# Designing a minibinder against a HAD-superfamily hydrolase

The target is a HAD-superfamily hydrolase (subfamily IA, variant 3) from Pseudonocardiaceae, or possibly one domain of it: MYEALVVDYAGVFTEPAIVEVVRAARRSGLRTALLSNADRRPLVPDLFDVVVVSGEVGVAKPNKAVYDLVAERLGTTPDRCVFVDDIARYVRGAAAAGMTGVHHITVESTVDELEILLGRKLSA

The starting design is a 71-residue minibinder: MTREDEEEYRESREQKAEAVEALASMGFKARAGAVYRGGEPAIVFRADRPLSPEEREEVRRRYEEAIRRRR

Folding the sequences together gives this model.
């Protein structure tokens, strides 16, 4: 049972198809977060309940503390979060913190994995 | 995408195919995905109907045997 979807910005949310996946996840009842290793918050659509940027909070992926912080701000626990990132090391960090990690390689594979995990249709 | 990431992608495709085959050998139609849980990669799946705990364990056993085999 998952309650939240957490996505990376660069190389993930910057893909238009992933923006639509986040929109669909919200429609299905998931809370959503952006977790970015960056100096400052990016300009993004109003599609996130939580935005965490390493430069603002002083802790970065793959440190366990940043994943714990995201889950806390989402009002849930890591084991109820799915985390998507194109950097395998950051995905492994999320998994070590108790999240389920999806390594983003292609839009098609990510959508398939999310639909399997969440039991929800995330297209159209 | 790094070369390490490309290799993981290729391996995950093979692992997913083996999981679907294991489920098919038990009479299930299924989709499979590769994810990270804890410190290790894992295969997740959805079958066309709910699996009992015994059925889930048998799928895992057949999948692991298939991954171990080379020929």
């Amino acid at each position: 049972m998952y309650e939240a979807l957490v996505v990376d910005y660069a190389g993930v949310f910057t893909e238009p198809a992933i923006v639509e996946v986040v929109r669909a996840a919200r429609r299905s009842g998931l809370r959503t977060a952006l977790l970015s290793n960056a100096d400052r918050r990016p300009l993004v659509p109003d599609l996130f309940d939580v935005v965490v940027v390493s430069g603002e909070v002083g802790v970065a992926k793959p440190n366990k503390a940043v994943y714990d912080l995201v889950a806390e701000r989402l009002g849930t626990t890591p084991d109820r979060c799915v985390f998507v990132d194109d950097i395998a090391r950051y995905v492994r960090g999320a998994a070590a913190a108790g999240m389920t990690g999806v390594h983003h390689i292609t839009v098609e594979s990510t959508v398939d994995e999310l639909e399997i995990l969440l039991g929800r249709k995330l297209s159209a | 995408m790094t070369r390490e990431d490309e290799e993981e992608y290729r391996e995950s495709r093979e692992q997913k195919a083996e999981a679907v085959e294991a489920l098919a050998s038990m009479g299930f139609k299924a989709r499979a995905g590769a994810v990270y849980r804890g410190g290790e990669p894992a295969i997740v799946f959805r079958a066309d109907r709910p699996l009992s705990p015994e059925e889930r364990e048998e799928v895992r056993r057949r999948y692991e045997e298939a991954i171990r085999r080379r020929r």

The site centres on the target's strand T100–H103, flanked by helical stretches at A88–A96 and S109–L117. The binder meets it mainly with its first helix and two strands. All structures and changes in binding here come from computation, not experiment.

Each trial mutates the best design so far, called the reference, and is compared with it. Mutations are always in the binder.

## Trial 1

What happens with D5->H/A32->Y/G33->H?

The variant is predicted to bind far worse and is dropped. In the reference, D5 in the first helix rests against the target's H103, while A32 and G33 in the first strand graze the target's helix around I116. The variant cannot be placed reliably, so its contacts are unknown. Rings replacing such small strand residues may crowd the helix, but no mutation can be blamed individually.

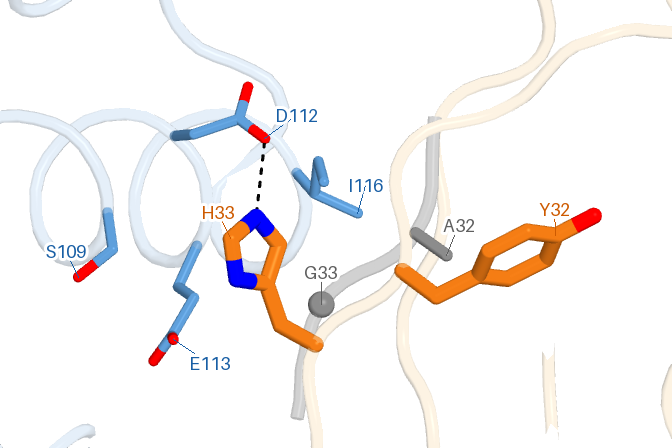
G33->H and A32->Y near target S109, D112, E113 and I116, with old side chains gray, new ones orange and target residues blue. These views use one predicted model apiece and draw its polar contacts as dashes; only those that persist from model to model count as bonds in the text.

## Trial 2

How does R46->H, in the second strand, affect binding?

It brings a large predicted loss, and the reference stays. R46 hydrogen-bonds to the backbone of the target's I116 and L117 and lies against I116 and G119. With histidine, no dependable binding mode emerges. Arginine's long, positively charged side chain suits the exposed carbonyls at a helix end, and the shorter, mostly neutral histidine probably cannot replace it.

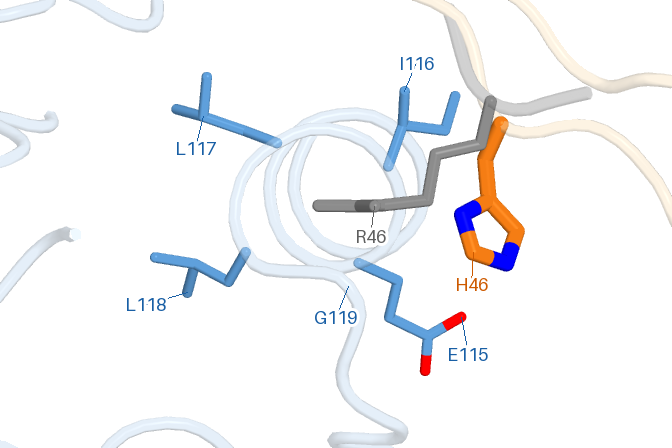
R46->H beside target residues E115 to G119.

## Trial 3

What does R37->I do at the end of the first strand?

This design is expected to be a stronger binder and becomes the reference. R37 hydrogen-bonds to the target's Y2 and T100, whereas I37 only brushes A95 and T100. Binder V35 gains contact with target E113, but G38 loses its backbone bond to target A95 and R46 leaves G119. The contacts do not explain the gain, though isoleucine's preference for strands may contribute.

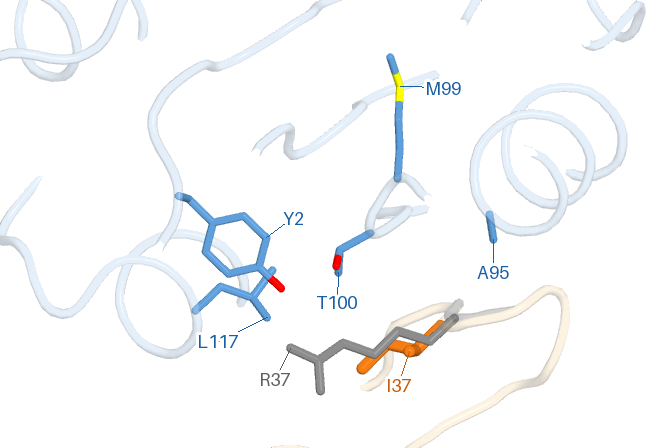
R37->I with target Y2, A95, M99, T100 and L117.

## Trial 4

With I37 in place, what is the effect of R46->H?

Binding is again predicted to be far worse, so R46 stays. In this reference the arginine leans on the target's I116 and hydrogen-bonds to its backbone. The histidine variant has no trustworthy placement, again suggesting that the reach or charge of arginine matters here.

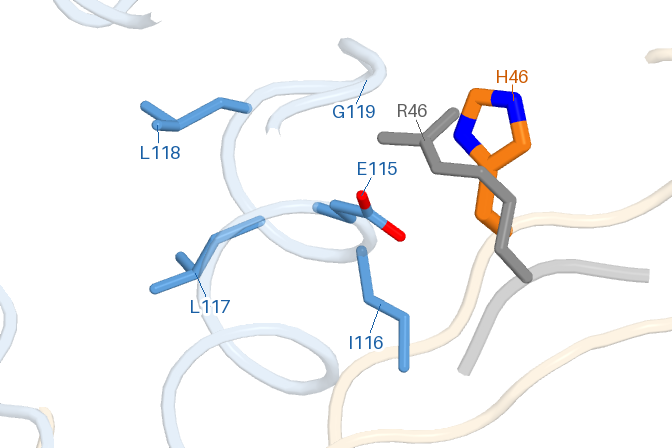
R46->H near target E115, I116, L117, L118 and G119.

## Trial 5

How does A32->S/A34->L/G38->F compare with the reference?

It is expected to be a weaker binder and is set aside. S32 skims the target's I116 as alanine does, and L34 keeps the backbone hydrogen bond to E113. In the loop, F38 turns a faint contact with target A95 into a backbone hydrogen bond, and binder E8 gains a salt bridge to target R92. However, binder M1 and V44 lose contact with target I105 and L117, respectively. The lost nonpolar contacts may outweigh the polar gains.

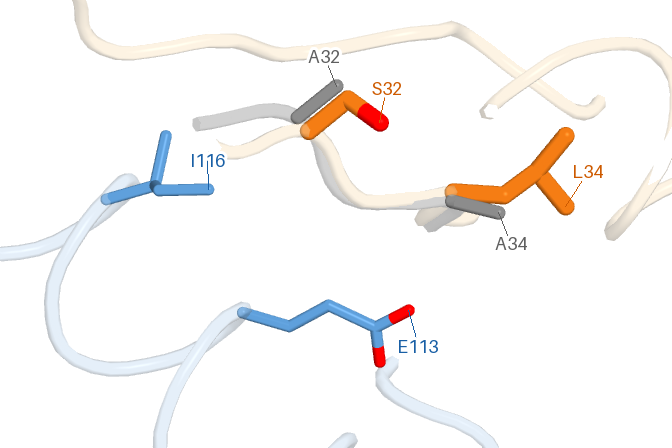
A34->L and A32->S beside target E113 and I116.

## Trial 6

What follows from E8->R/K16->E/F45->R?

The result is a large predicted loss, and the reference is unchanged. Binder K16, in the first helix, forms a salt bridge with the target's E113, while E8 lightly touches A88 and H103, and F45 lightly touches I116. The variant's position on the target is uncertain. E16 could repel E113 and R8 could repel the nearby target R92, although these effects are not tested separately.

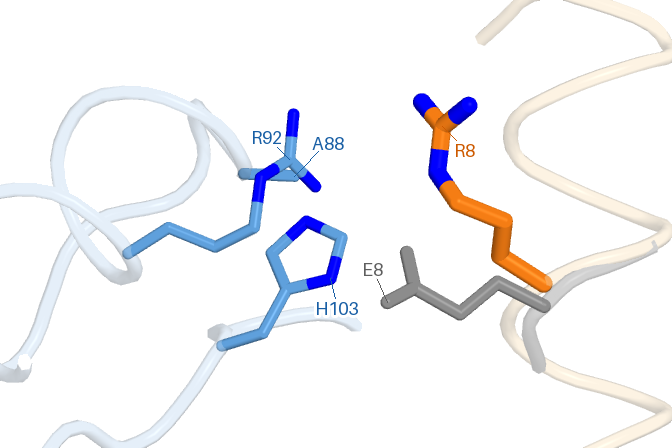
E8->R near target A88, R92 and H103, with the variant overlaid on the earlier design's pose.

## Trial 7

What about D5->G/A32->L?

This pair is predicted to bind far worse and is discarded. In the reference, D5 meets the target's H103 and A32 sits at the margin of I116. The variant yields no reliable complex to inspect. Glycine removes a side chain and tends to loosen helices, and leucine may fit poorly at position 32; either could be responsible.

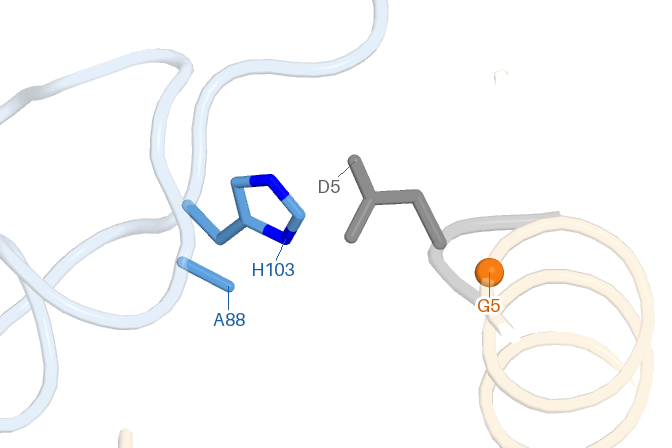
D5->G near target A88 and H103, with the variant superimposed on the earlier design's pose.

## Trial 8

How does the binder respond to D5->E/E8->Q, both in the first helix?

There is a predicted gain, and both mutations are carried forward. Where D5 lies against the target's H103, the longer E5 lies against A88. Q8 makes no persistent contact, losing glutamate's faint ones with A88 and H103, and binder V35 parts from target E113. These changes offer little explanation. Glutamate favors helices more than aspartate does, which might help, but neither mutation is isolated.

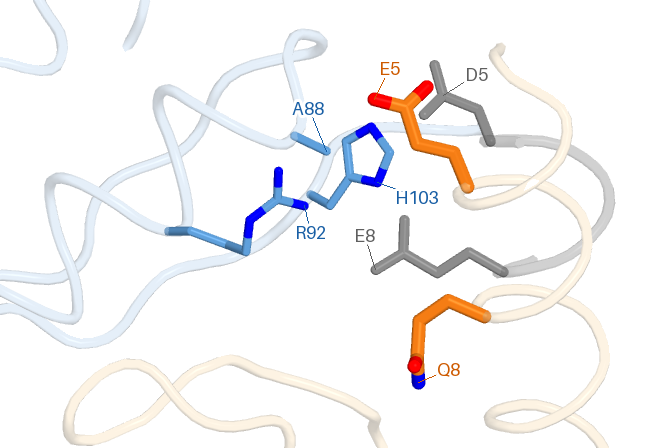
D5->E and E8->Q with target A88, R92 and H103.

## Trial 9

What is the outcome of G33->H/V35->H/G38->P?

The variant is expected to be a far weaker binder and is not kept. Binder V35 normally nestles against the target's T100 and L117, with G33 close to E113 and I116, and G38 close to A95. No convincing placement survives the mutations. Histidines may be too bulky or polar along this strand, and proline may distort the loop. G33->H also appears in trial 1, but is never tried alone.

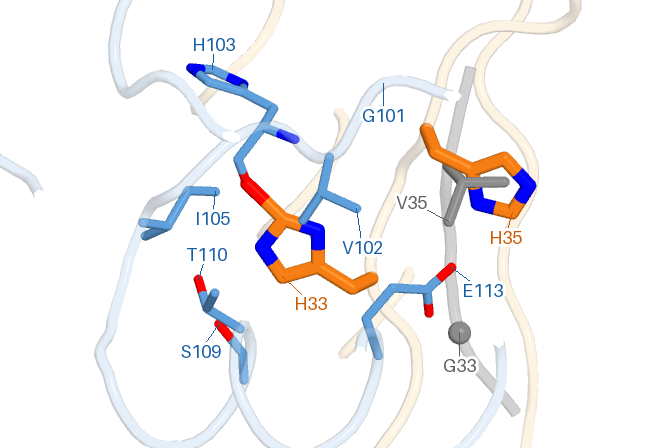
V35->H and G33->H near target G101, V102, H103, I105, S109, T110 and E113.

## Trial 10

What does A34->Y/V44->L do, with a mutation in each strand?

It is predicted to bind worse, so the reference stands. Y34 retains the backbone hydrogen bond to the target's E113, and L44 touches I116 and L117 just as valine does. Binder V35 regains target E113, while binder R31 loses I116. The larger side chains find no new partners, and the contacts give no clear cause for the loss.

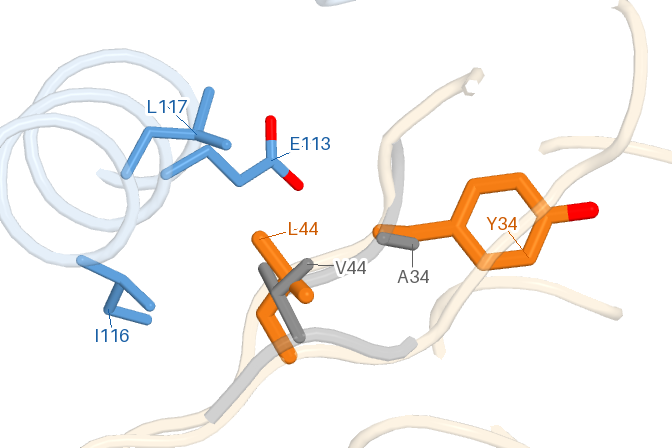
V44->L and A34->Y beside target E113, I116 and L117.

## Trial 11

What happens with A34->E on its own?

A large predicted loss results, and A34 is retained. The backbone hydrogen bond to the target's E113 persists, while binder E5 loses contact with target A88. The likeliest explanation is that a negative charge beside E113 is unfavorable. This fits the milder losses of the variants carrying uncharged leucine or tyrosine here.

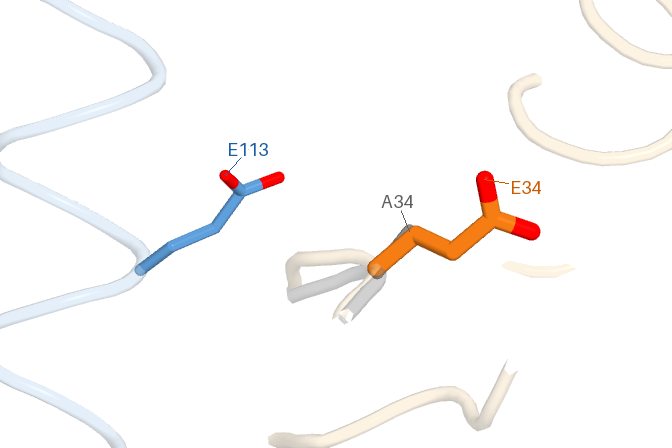
A34->E next to target E113.

## Trial 12

How does R31->V, in the first strand, change things?

The design is predicted to bind better and takes over as the reference. R31 forms salt bridges with the target's D112 and E115 and touches I116, whereas V31 simply rests on D112. Binder R46 shifts from target I116 to E115, forming a backbone hydrogen bond and a salt bridge. Binder V35 and I37 settle against target E113 and T100, respectively. Exposed salt bridges often contribute little, and a compact, strand-favoring valine may seat the whole strand better.

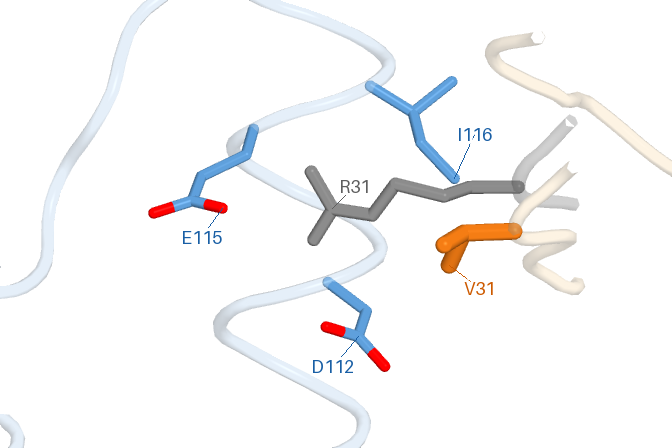
R31->V with target D112, E115 and I116.

## Trial 13

Now that position 31 is valine, what does R46->H do?

Once more the variant is expected to be a far weaker binder, and it is rejected. R46 now holds the target's E115 through a salt bridge, a backbone hydrogen bond and close packing. The histidine variant cannot be positioned with confidence. Arginine's partners vary between references, which suggests that its length and flexibility matter more than any particular bond.

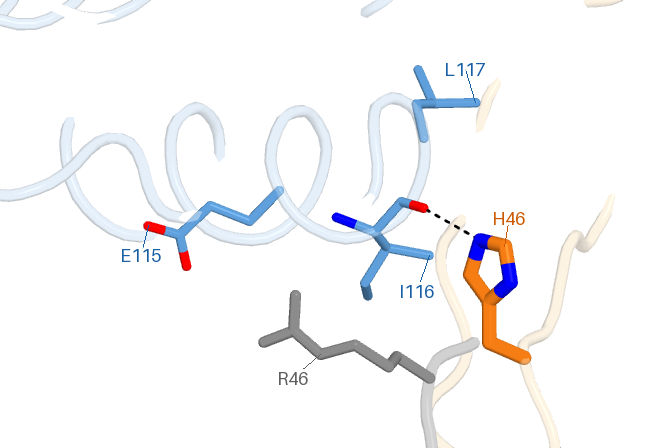
R46->H beside target E115, I116 and L117.

## Trial 14

What comes of E5->D/Y9->A/Y36->F?

Together they give a predicted gain and form the new reference. D5 keeps glutamate's hydrogen bond to the backbone of target A88, though not its packing there, and A9 still reaches target I105. In the first strand, F36 preserves the contacts with target V91 and R92 and the backbone pairing with G101, but no longer packs against G101.

Elsewhere, binder E4 gains a salt bridge to target R92, and Q8 touches A88 and hydrogen-bonds to R92, while R46 loses its bonds to E115. Trimming the side chains may let the helix sit closer, but the credit belongs to the set.

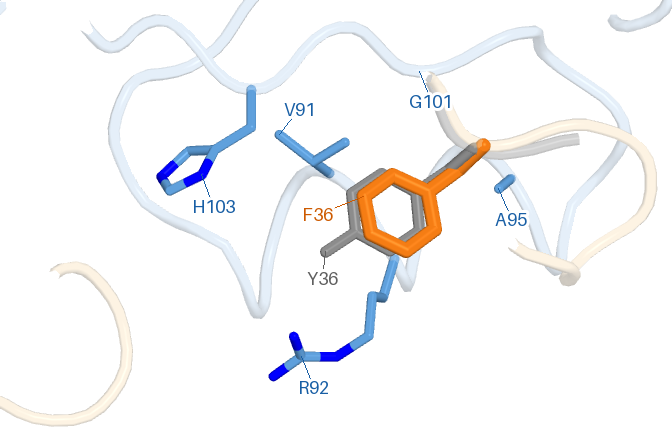
Y36->F among target V91, R92, A95, G101 and H103.

## Trial 15

What is the effect of V44->I in the second strand?

Predicted binding is about the same, so V44 remains. Valine contacts the target's I116, and isoleucine reaches L117 as well. Both are branched, nonpolar residues suited to this patch, and the extra contact appears to add little.

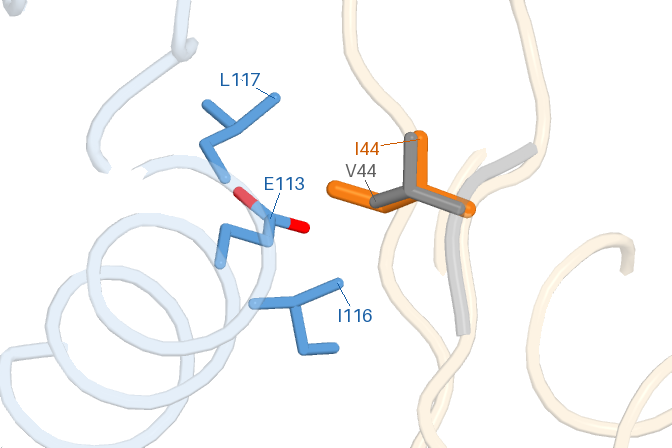
V44->I near target E113, I116 and L117.

## Trial 16

How does D5->N/A32->P/A34->L fare?

There is no clear predicted change, and the reference is kept. N5 preserves the hydrogen bond to the backbone of target A88 and adds one to that of D86. P32 grazes target D112 as well as I116, and L34 maintains the backbone bond to E113. Leucine therefore seems tolerable in this combination, which cautions against blaming it alone for trial 5.

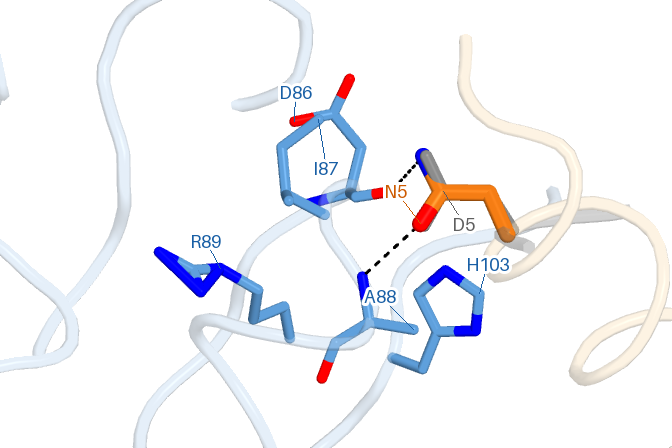
D5->N with target D86, I87, A88, R89 and H103.

## The final design

The best design comes from trial 14: MTREDEEQARESREQKAEAVEALASMGFKAVAGAVFIGGEPAIVFRADRPLSPEEREEVRRRYEEAIRRRR

It carries E8->Q/Y9->A/R31->V/Y36->F/R37->I, with position 5 back at aspartate. It is predicted to bind far better than the starting design, and its interface is modelled with confidence.

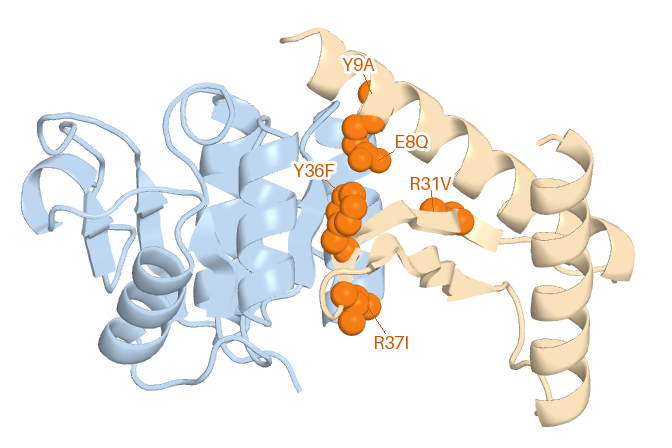
The final complex, with the target pale blue, the binder pale orange and side chains that differ from the start as orange spheres.

## What the target wants

The predictions favor a largely nonpolar binder strand, anchored by backbone hydrogen bonds from F36 to target G101 and from the following loop's G39 to A95. An aromatic at 36 covers target V91 and R92, and V35 fits against T100, E113 and L117. Branched nonpolar residues beat arginine at 31 and 37, each in a single mutation. In the second strand, valine or isoleucine at 44 suits target I116, and arginine is strongly preferred over histidine at 46.

On the binder's helix, the favored design pairs E4 and Q8 with target R92, D5 with the A88 backbone, a small A9 with I105, and K16 with E113.

The clearest mutations to avoid are R46->H and A34->E. Bulky residues at 32 and 33, histidine at 35 and charge reversals at 8 and 16 also look risky, though only tested in combinations. Added contacts alone do not ensure a predicted gain.